# Changes to a minibinder for a Novosphingobium chemotaxis receptor

The target is a methyl-accepting chemotaxis receptor/sensory transducer from an unclassified Novosphingobium.

Target sequence, possibly one domain of the protein: MASEVKELADCTSGAAEEASQQIRVIQELTECSVAALRVIGKDIEELEATSVSIAAAVDQQSIAGQDLARSIDLAARSADDVTSNIEQVRETSLSTGAAASQVLTSSTELEQQAIMLKLQVDQFLQHVRTPDDNAQQSRQRVSHPEDLSELLVAG

Starting binder: GIIKKMKKKIKKIRKLAREFIKILEKGKSNVDKLISSAKTLEKATGGDPRLKTAVKTLKTIKTSLEKEKKAFKNIDKIFEKPEKLLD

Backbone model:
Amino acid sequence: MASEVKELADCTSGAAEEASQQIRVIQELTECSVAALRVIGKDIEELEATSVSIAAAVDQQSIAGQDLARSIDLAARSADDVTSNIEQVRETSLSTGAAASQVLTSSTELEQQAIMLKLQVDQFLQHVRTPDDNAQQSRQRVSHPEDLSELLVAG
Amino acid sequence: GIIKKMKKKIKKIRKLAREFIKILEKGKSNVDKLISSAKTLEKATGGDPRLKTAVKTLKTIKTSLEKEKKAFKNIDKIFEKPEKLLD
Repeated sequence: MASEVKELADCTSGAAEEASQQIRVIQELTECSVAALRVIGKDIEELEATSVSIAAAVDQQSIAGQDLARSIDLAARSADDVTSNIEQVRETSLSTGAAASQVLTSSTELEQQAIMLKLQVDQFLQHVRTPDDNAQQSRQRVSHPEDLSELLVAG
Repeated sequence: GIIKKMKKKIKKIRKLAREFIKILEKGKSNVDKLISSAKTLEKATGGDPRLKTAVKTLKTIKTSLEKEKKAFKNIDKIFEKPEKLLD
């Protein structure tokens, strides 16, 4: 019984630590993705401004400008699609970063709760073995898992 | 007590991880749309080298989203055993 509760606490603490390592990977990748999307967005803004300048020049030309005008219109619509799709991916990346922070906070709290659980088990075992006024001194001596194992083996 | 709080926290983490596995899969699909739009813009601009670089970077971003999805799958798996022990 007490050995099983200590195993649960150790297992949960290990899981929290492993999850924190996964979170660091997610946070790093998210930051890189957001930065890369910003660079792409800036390049698209420059290309859109260039298209506006070319469109103005084409309006001054007649027949030869019609094929170029169709190409410029396609480029402008494509730039709008890229900008809109960038925002969708950016929103996903920002939401992923927020979720990672939530998991990290929860994992840290789980580690603290696992430590408290182990201490409560140790305190309970000292109380069962010495329920009188000497319990506090016995609790300090029962700070190793071996004391729990010896109690269970004797049974 | 503490065990009940631990169980709630583990269930919340696993639920969030499973939710973001789905969100990241949709994010990968949105990156595919973005790659397609960038390739169309590249063609319309006569092969602008900045757009070739952008397509390459977008493929890297797609790989990053896949790695993020795998990390959330790992988080869900990591908490499977502690959740069973708490039941």

None of these binders has been made or tested, so all structures and outcomes are predictions.

## I2Y

Against the target, the I2Y mutant is predicted to perform worse than its parent, the starting design. Ile2, at the beginning of the binder's first helix, lies against target Gln113, Met116 and Leu117. Tyrosine keeps the first two but trades Leu117 for Gln120, and giving up a hydrophobic partner for a polar one may explain the decline. Ile2 stays.

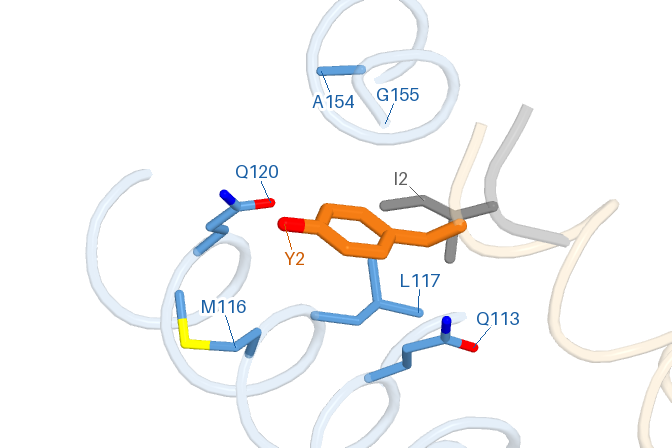
I2Y near target Gln113, Met116, Leu117 and Gln120, with the old side chain gray, the new one orange and target residues blue. Dashes in these pictures mark polar contacts in a single prediction; the text counts only contacts that most of the models share.

## I75E

Following I75E, the binder is expected to bind far less tightly. Ile75, in the second helix, nestles among target Ala19, Gln22, Ile23 and Val103, whereas glutamate reaches only Ala19. The likely cost is lost packing plus a charge in a largely nonpolar site. A new salt bridge from binder Lys81 to target Glu7 does not make up for it, and the change is dropped.

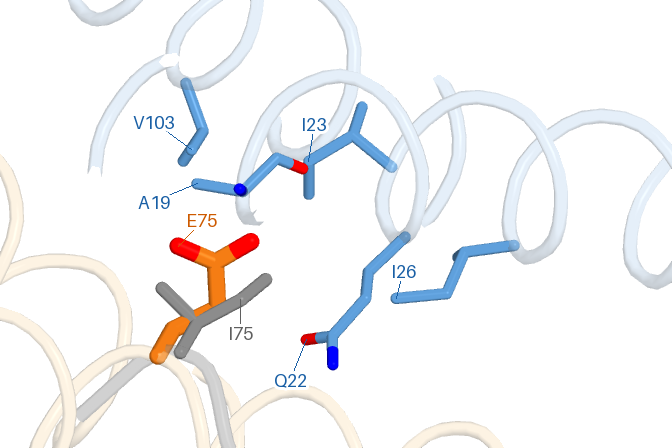
I75E with target Ala19, Gln22, Ile23, Ile26 and Val103.

## I61Y

The sequence containing I61Y binds more loosely than the parent in the prediction. Ile61, midway along the second helix, meets target Ser33, Ala36 and Leu37. Tyrosine leaves Ala36 and reaches across to form hydrogen bonds with target Ser93 and the Val89 backbone. Meanwhile binder Ser64 loses target Leu29 and binder Glu68 loses target Ile26, suggesting that the ring disturbs the neighboring helical turns. Ile61 is retained.

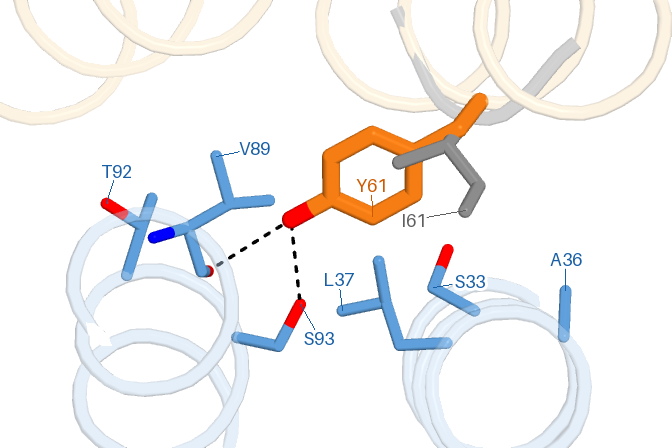
I61Y among target Ser33, Ala36, Leu37, Val89 and Ser93.

## L16H

Against the target, the L16H form is predicted to perform far worse than the parent. Leu16, in the first helix, covers target Ala99 and Gln102, while histidine only grazes Gln102. Binder Ile13 and Ile75 also both lose target Val103. The flat, polar ring seems to loosen a hydrophobic cluster shared by the binder's two helices, so leucine remains.

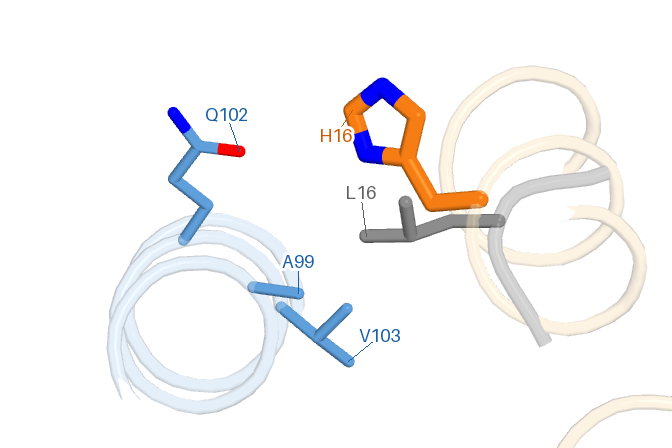
L16H beside target Ala99, Gln102 and Val103.

## R50E

With R50E, the binder is expected to hold the target much less tightly. Arg50, early in the second helix, forms a salt bridge with target Glu46 and rests against Asp43 and Leu47. Glutamate instead puts a negative charge close to both acidic residues, probably turning attraction into repulsion. The parent is unchanged.

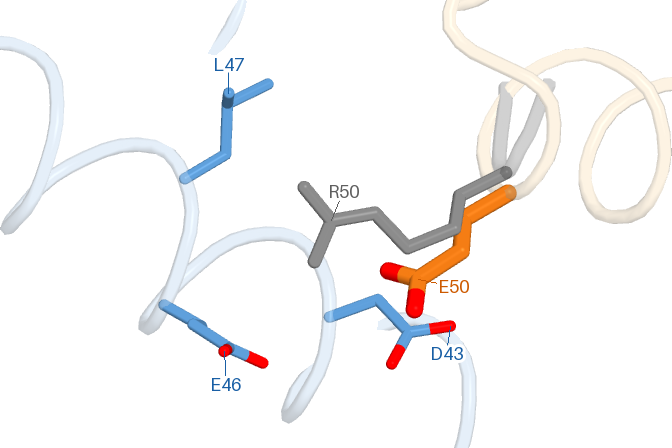
R50E facing target Asp43, Glu46 and Leu47.

## S64N and I78F

The sequence containing S64N and I78F is predicted to bind more tightly than the parent. Both changes lie in the second helix. Asn64 keeps serine's contact with target Leu29 and adds a hydrogen bond to Ser33. Phe78 keeps isoleucine's contacts with target Ala15 and Glu18 and spreads onto Ala19 and Gln22. Binder Lys81 also gains a salt bridge to target Glu7. Either the longer polar side chain or the broader ring could be responsible, and the double mutant becomes the parent.

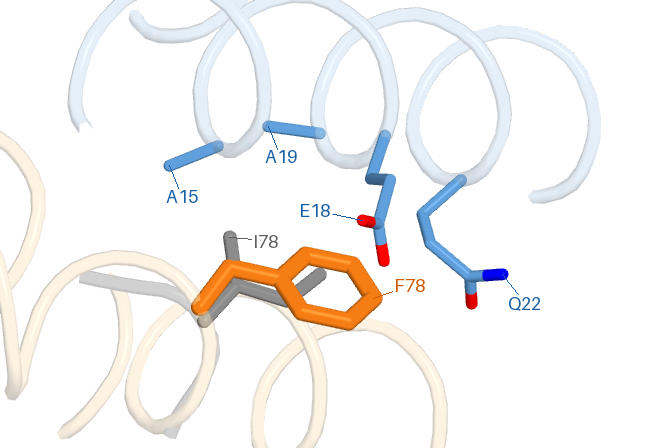
I78F against target Ala15, Glu18, Ala19 and Gln22.

## F72W

Against the target, the F72W mutant is modelled as performing worse than the new parent. Phe72, in the second helix, touches target Ile26 and Thr96, and tryptophan extends to Ile23, Ala99, Ala100 and Val103 as well. However, binder Ile75 loses target Val103 and binder Leu16 loses target Gln102. The larger ring may gain its contacts by crowding out neighbors that already fit. Phe72 stays.

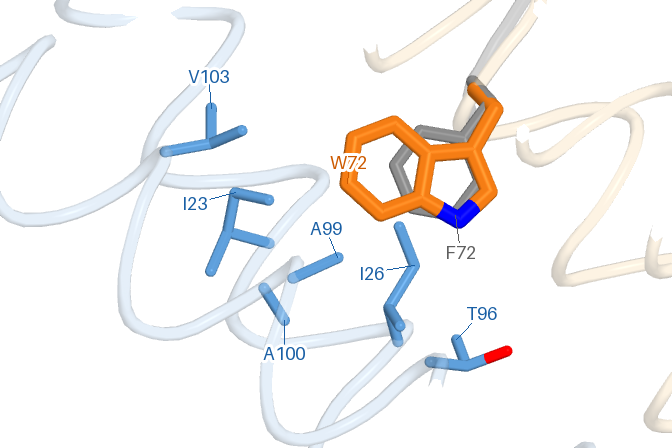
F72W among target Ile23, Ile26, Thr96, Ala99, Ala100 and Val103.

## S37P and I75L

Following S37P and I75L, predicted binding is far weaker. In the first helix, Ser37 touches target Asp81 and Val82 and hydrogen-bonds to Asn85. Proline contacts Ser78 and Asp81 instead and, lacking a backbone NH, may distort the helix. Leu75 keeps target Ala19 and Val103 but misses Gln22 and Ile23, which Glu75 also failed to reach. Isoleucine's shape may matter here, but the two effects cannot be separated. Neither change is kept.

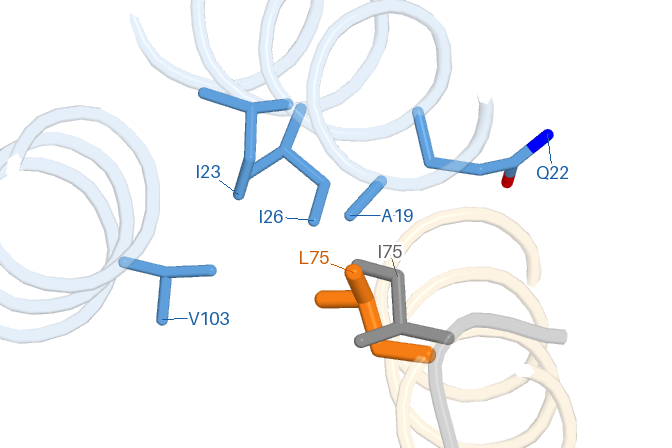
I75L with target Ala19, Gln22, Ile23, Ile26 and Val103.

## N30M

The sequence containing N30M is predicted to bind about as tightly as the parent. Asn30, in the first helix, only brushes target Gln88 and Val89. Methionine makes fuller contact with Gln88, while binder Ser37 loses target Val82 and its hydrogen bond to Asn85. Extra nonpolar surface appears to bring no net benefit at this spot, and Asn30 remains.

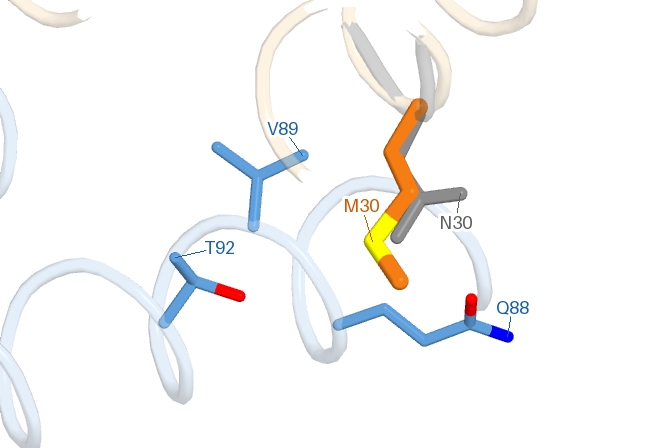
N30M near target Gln88, Val89 and Thr92.

## R50L

Against the target, the R50L form is computed to perform worse than the parent. Leucine gives up arginine's salt bridge to target Glu46 and its contact with Leu47, and scarcely reaches Asp43. Alongside R50E, this suggests that the positive side chain is useful in itself: a neutral replacement costs something, and a negative one costs more. Arg50 is retained.

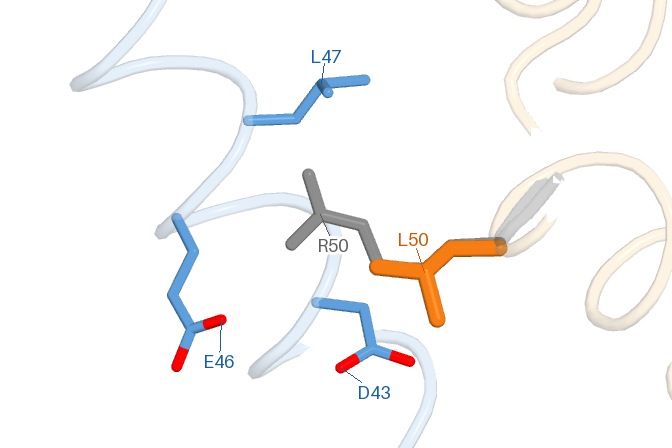
R50L opposite target Asp43, Glu46 and Leu47.

## L51W and A54I

Following L51W and A54I, the binder is expected to bind about as tightly as the parent. Both changes enlarge side chains early in the second helix. Trp51 adds target Ile44 to leucine's contact with Leu47, and Ile54 adds target Asp43 to alanine's contact with Ile40. Losses elsewhere, including binder Ser37's hold on target Val82 and Asn85, may offset these gains. The bulk seems tolerated, but the pair is not carried forward.

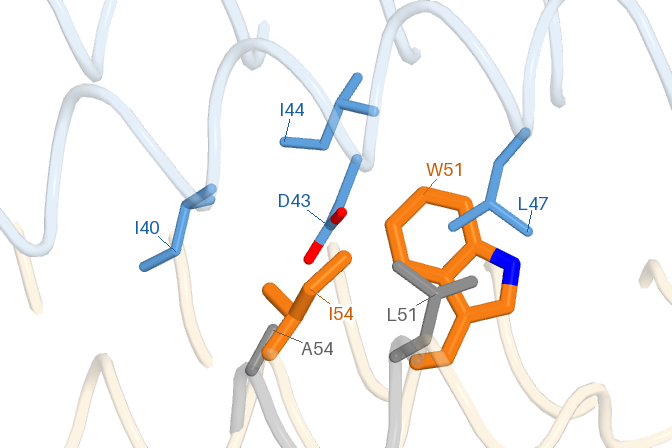
L51W and A54I with target Ile40, Asp43, Ile44 and Leu47.

## L41R and F78V

The sequence containing L41R and F78V is predicted to bind more loosely. Leu41, late in the first helix, spans target Ala75, Ser78 and Ala79, whereas arginine holds only Ala75, with a hydrogen bond to its backbone. Val78 retreats to target Ala15 and Glu18, giving up phenylalanine's reach to Ala19 and Gln22. Both sites lose nonpolar coverage, so either could account for the result. The parent stands.

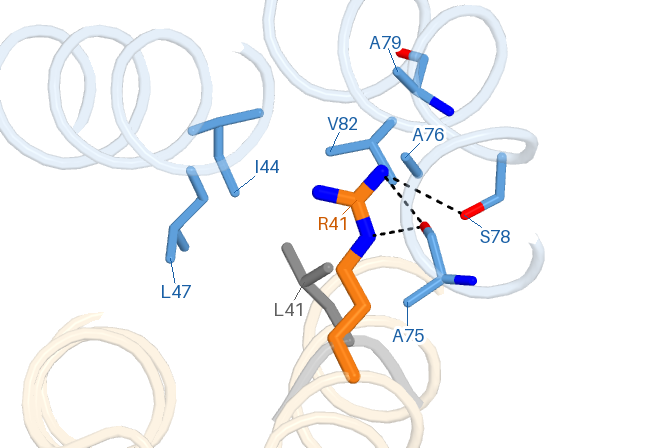
L41R near target Ala75, Ser78, Ala79 and Val82.

## V31S

Against the target, the V31S mutant is predicted to perform better than the parent. Val31, in the first helix, rests on target Val89, which serine hardly touches. Binder Leu34 now takes up Val89, and binder Leu24 meets target Thr96, although other contacts go, including the hydrogen bond from binder Glu68 to the target Thr30 side chain. The smaller residue may let the helix settle differently, but the contacts offer no clear explanation. This mutant becomes the parent.

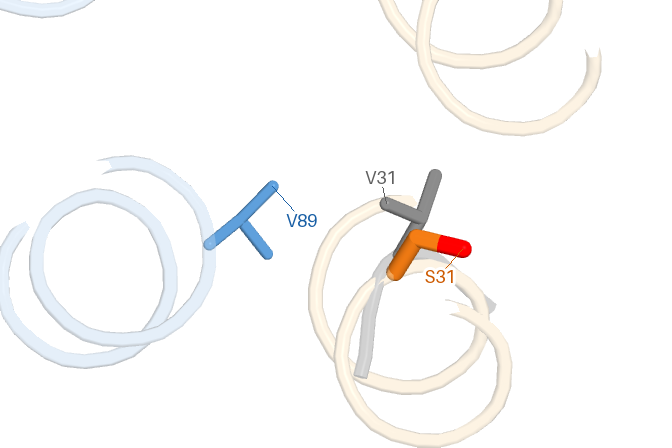
V31S beside target Val89.

## N74A

After N74A, the binder is expected to bind about as tightly as before. Asn74, in the second helix, touches target Gln22 and hydrogen-bonds to it; alanine keeps the contact without the bond. That bond probably adds little, or alanine's preference for helices compensates for it. The parent keeps Asn74.

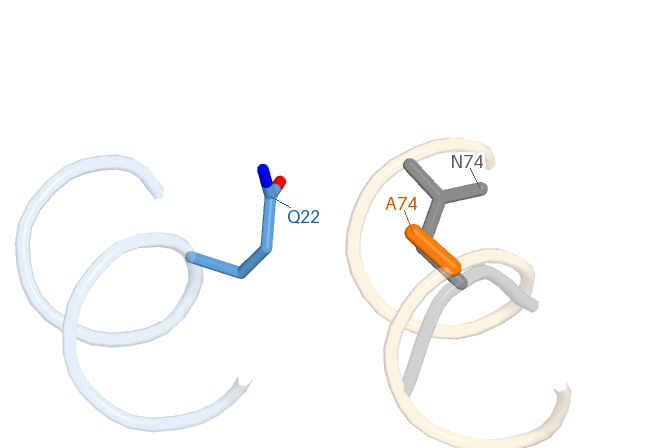
N74A next to target Gln22.

## L51E

The sequence containing L51E binds much more loosely in the prediction. Leu51 lies against target Leu47, but glutamate makes only glancing contact with it and Ile44, and binder Arg50 loses Leu47 too. Since tryptophan is tolerated here alongside A54I, the site seems to need nonpolar character more than a particular size. The target's nearby Asp43 and Glu46 may further disfavor a negative charge. Leu51 stays.

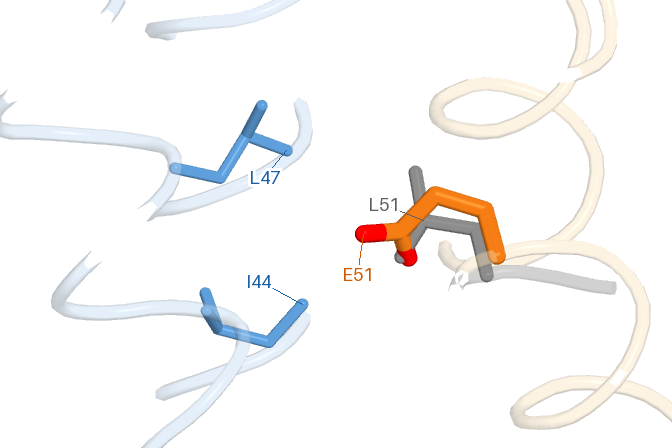
L51E facing target Ile44 and Leu47.

## F20Q

Against the target, the F20Q form is predicted to outperform the parent. Phe20, in the first helix, lies over target Ser95, Thr96 and Ala99. Glutamine preserves these contacts and adds hydrogen bonds to Ser95 and Thr96, so its amide plausibly suits this hydroxyl-bearing patch better than a ring does. Binder Ile13 also regains target Val103, and binder Glu68 recovers its side-chain bond to target Thr30. The mutant becomes the parent.

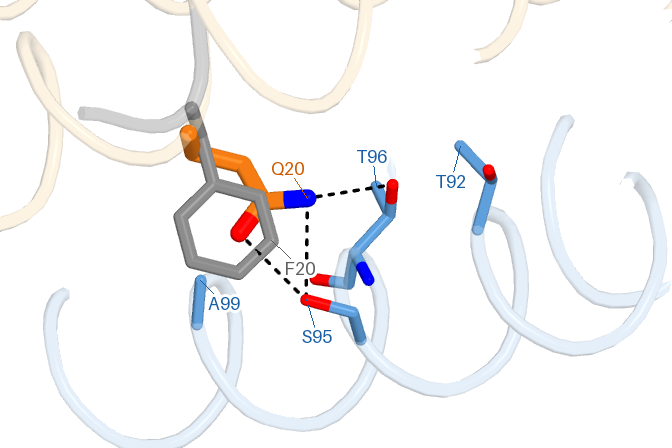
F20Q with target Thr92, Ser95, Thr96 and Ala99.

## N30E

Following N30E, predicted binding is about the same as the parent's. Asn30 touches target Gln88 in this parent, and glutamate does likewise. With methionine also making little difference, the position is probably peripheral and fairly indifferent to side-chain chemistry. The change is not adopted.

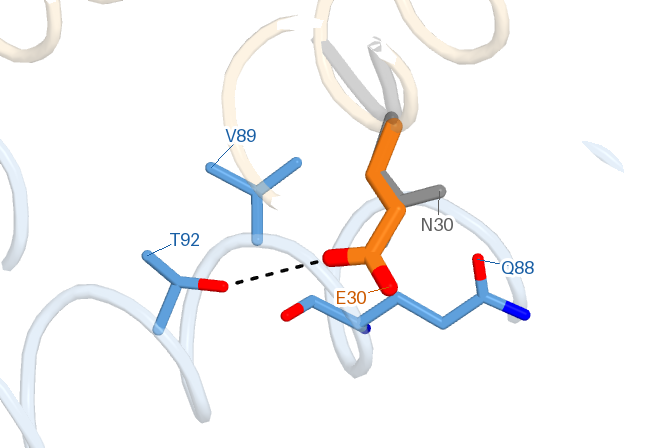
N30E near target Gln88, Val89 and Thr92.

## K33Q and A54I

The sequence containing K33Q and A54I is predicted to bind with roughly unchanged tightness. Binder residue 33, in the first helix, hydrogen-bonds to target Asn85 through a backbone group, and the bond survives the swap from lysine to glutamine. Ile54 touches target Ile40 just as alanine does. Neither side chain finds a new partner, which fits the outcome, and neither is kept.

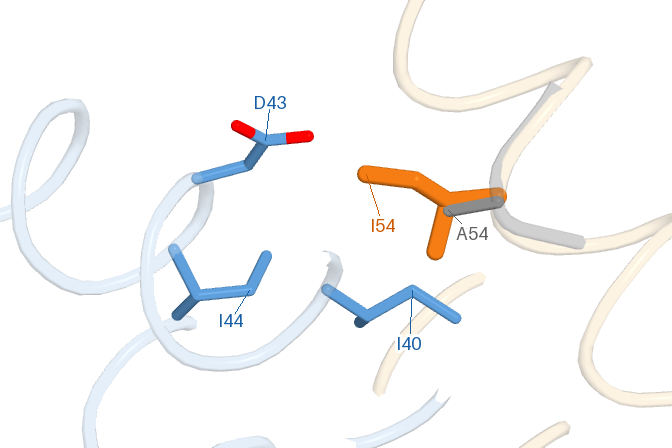
A54I with target Ile40, Asp43 and Ile44.

## What the target wants from a binder

The best design carries F20Q, V31S, S64N and I78F. It is predicted to bind far better than the starting design, and its modelled interface is confident.

Final binder: GIIKKMKKKIKKIRKLAREQIKILEKGKSNSDKLISSAKTLEKATGGDPRLKTAVKTLKTIKTNLEKEKKAFKNIDKFFEKPEKLLD

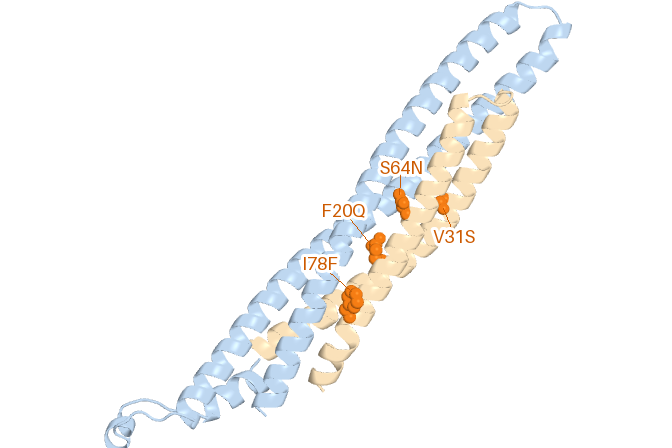
The final complex, with the target pale blue, the binder pale orange and the side chains that differ from the start shown as orange spheres.

The predictions favor a long, mostly nonpolar interface along both binder helices. The clearest cases are binder Leu16 and Ile75 around target Val103, and binder Leu51 against target Leu47. Aliphatic side chains are preferred to tyrosine at binder positions 2 and 61, and phenylalanine to tryptophan at 72. Binder Met6, Leu34 and Phe79 also pack extensively, but their importance is untested.

Polar side chains are favored where the target offers a matching partner: binder Arg50 at target Asp43 and Glu46, and binder Gln20 at target Ser95 and Thr96. Binder Asn64 and Phe78 are supported only as a pair. Serine is preferred to valine at binder position 31 for unclear reasons, while positions 30, 33, 54 and 74 appear permissive.

The predictions argue most strongly against glutamate at binder positions 50, 51 and 75, histidine at 16, and Pro37 combined with Leu75. They also warn against larger rings that gain contacts or hydrogen bonds at the expense of their neighbors' packing.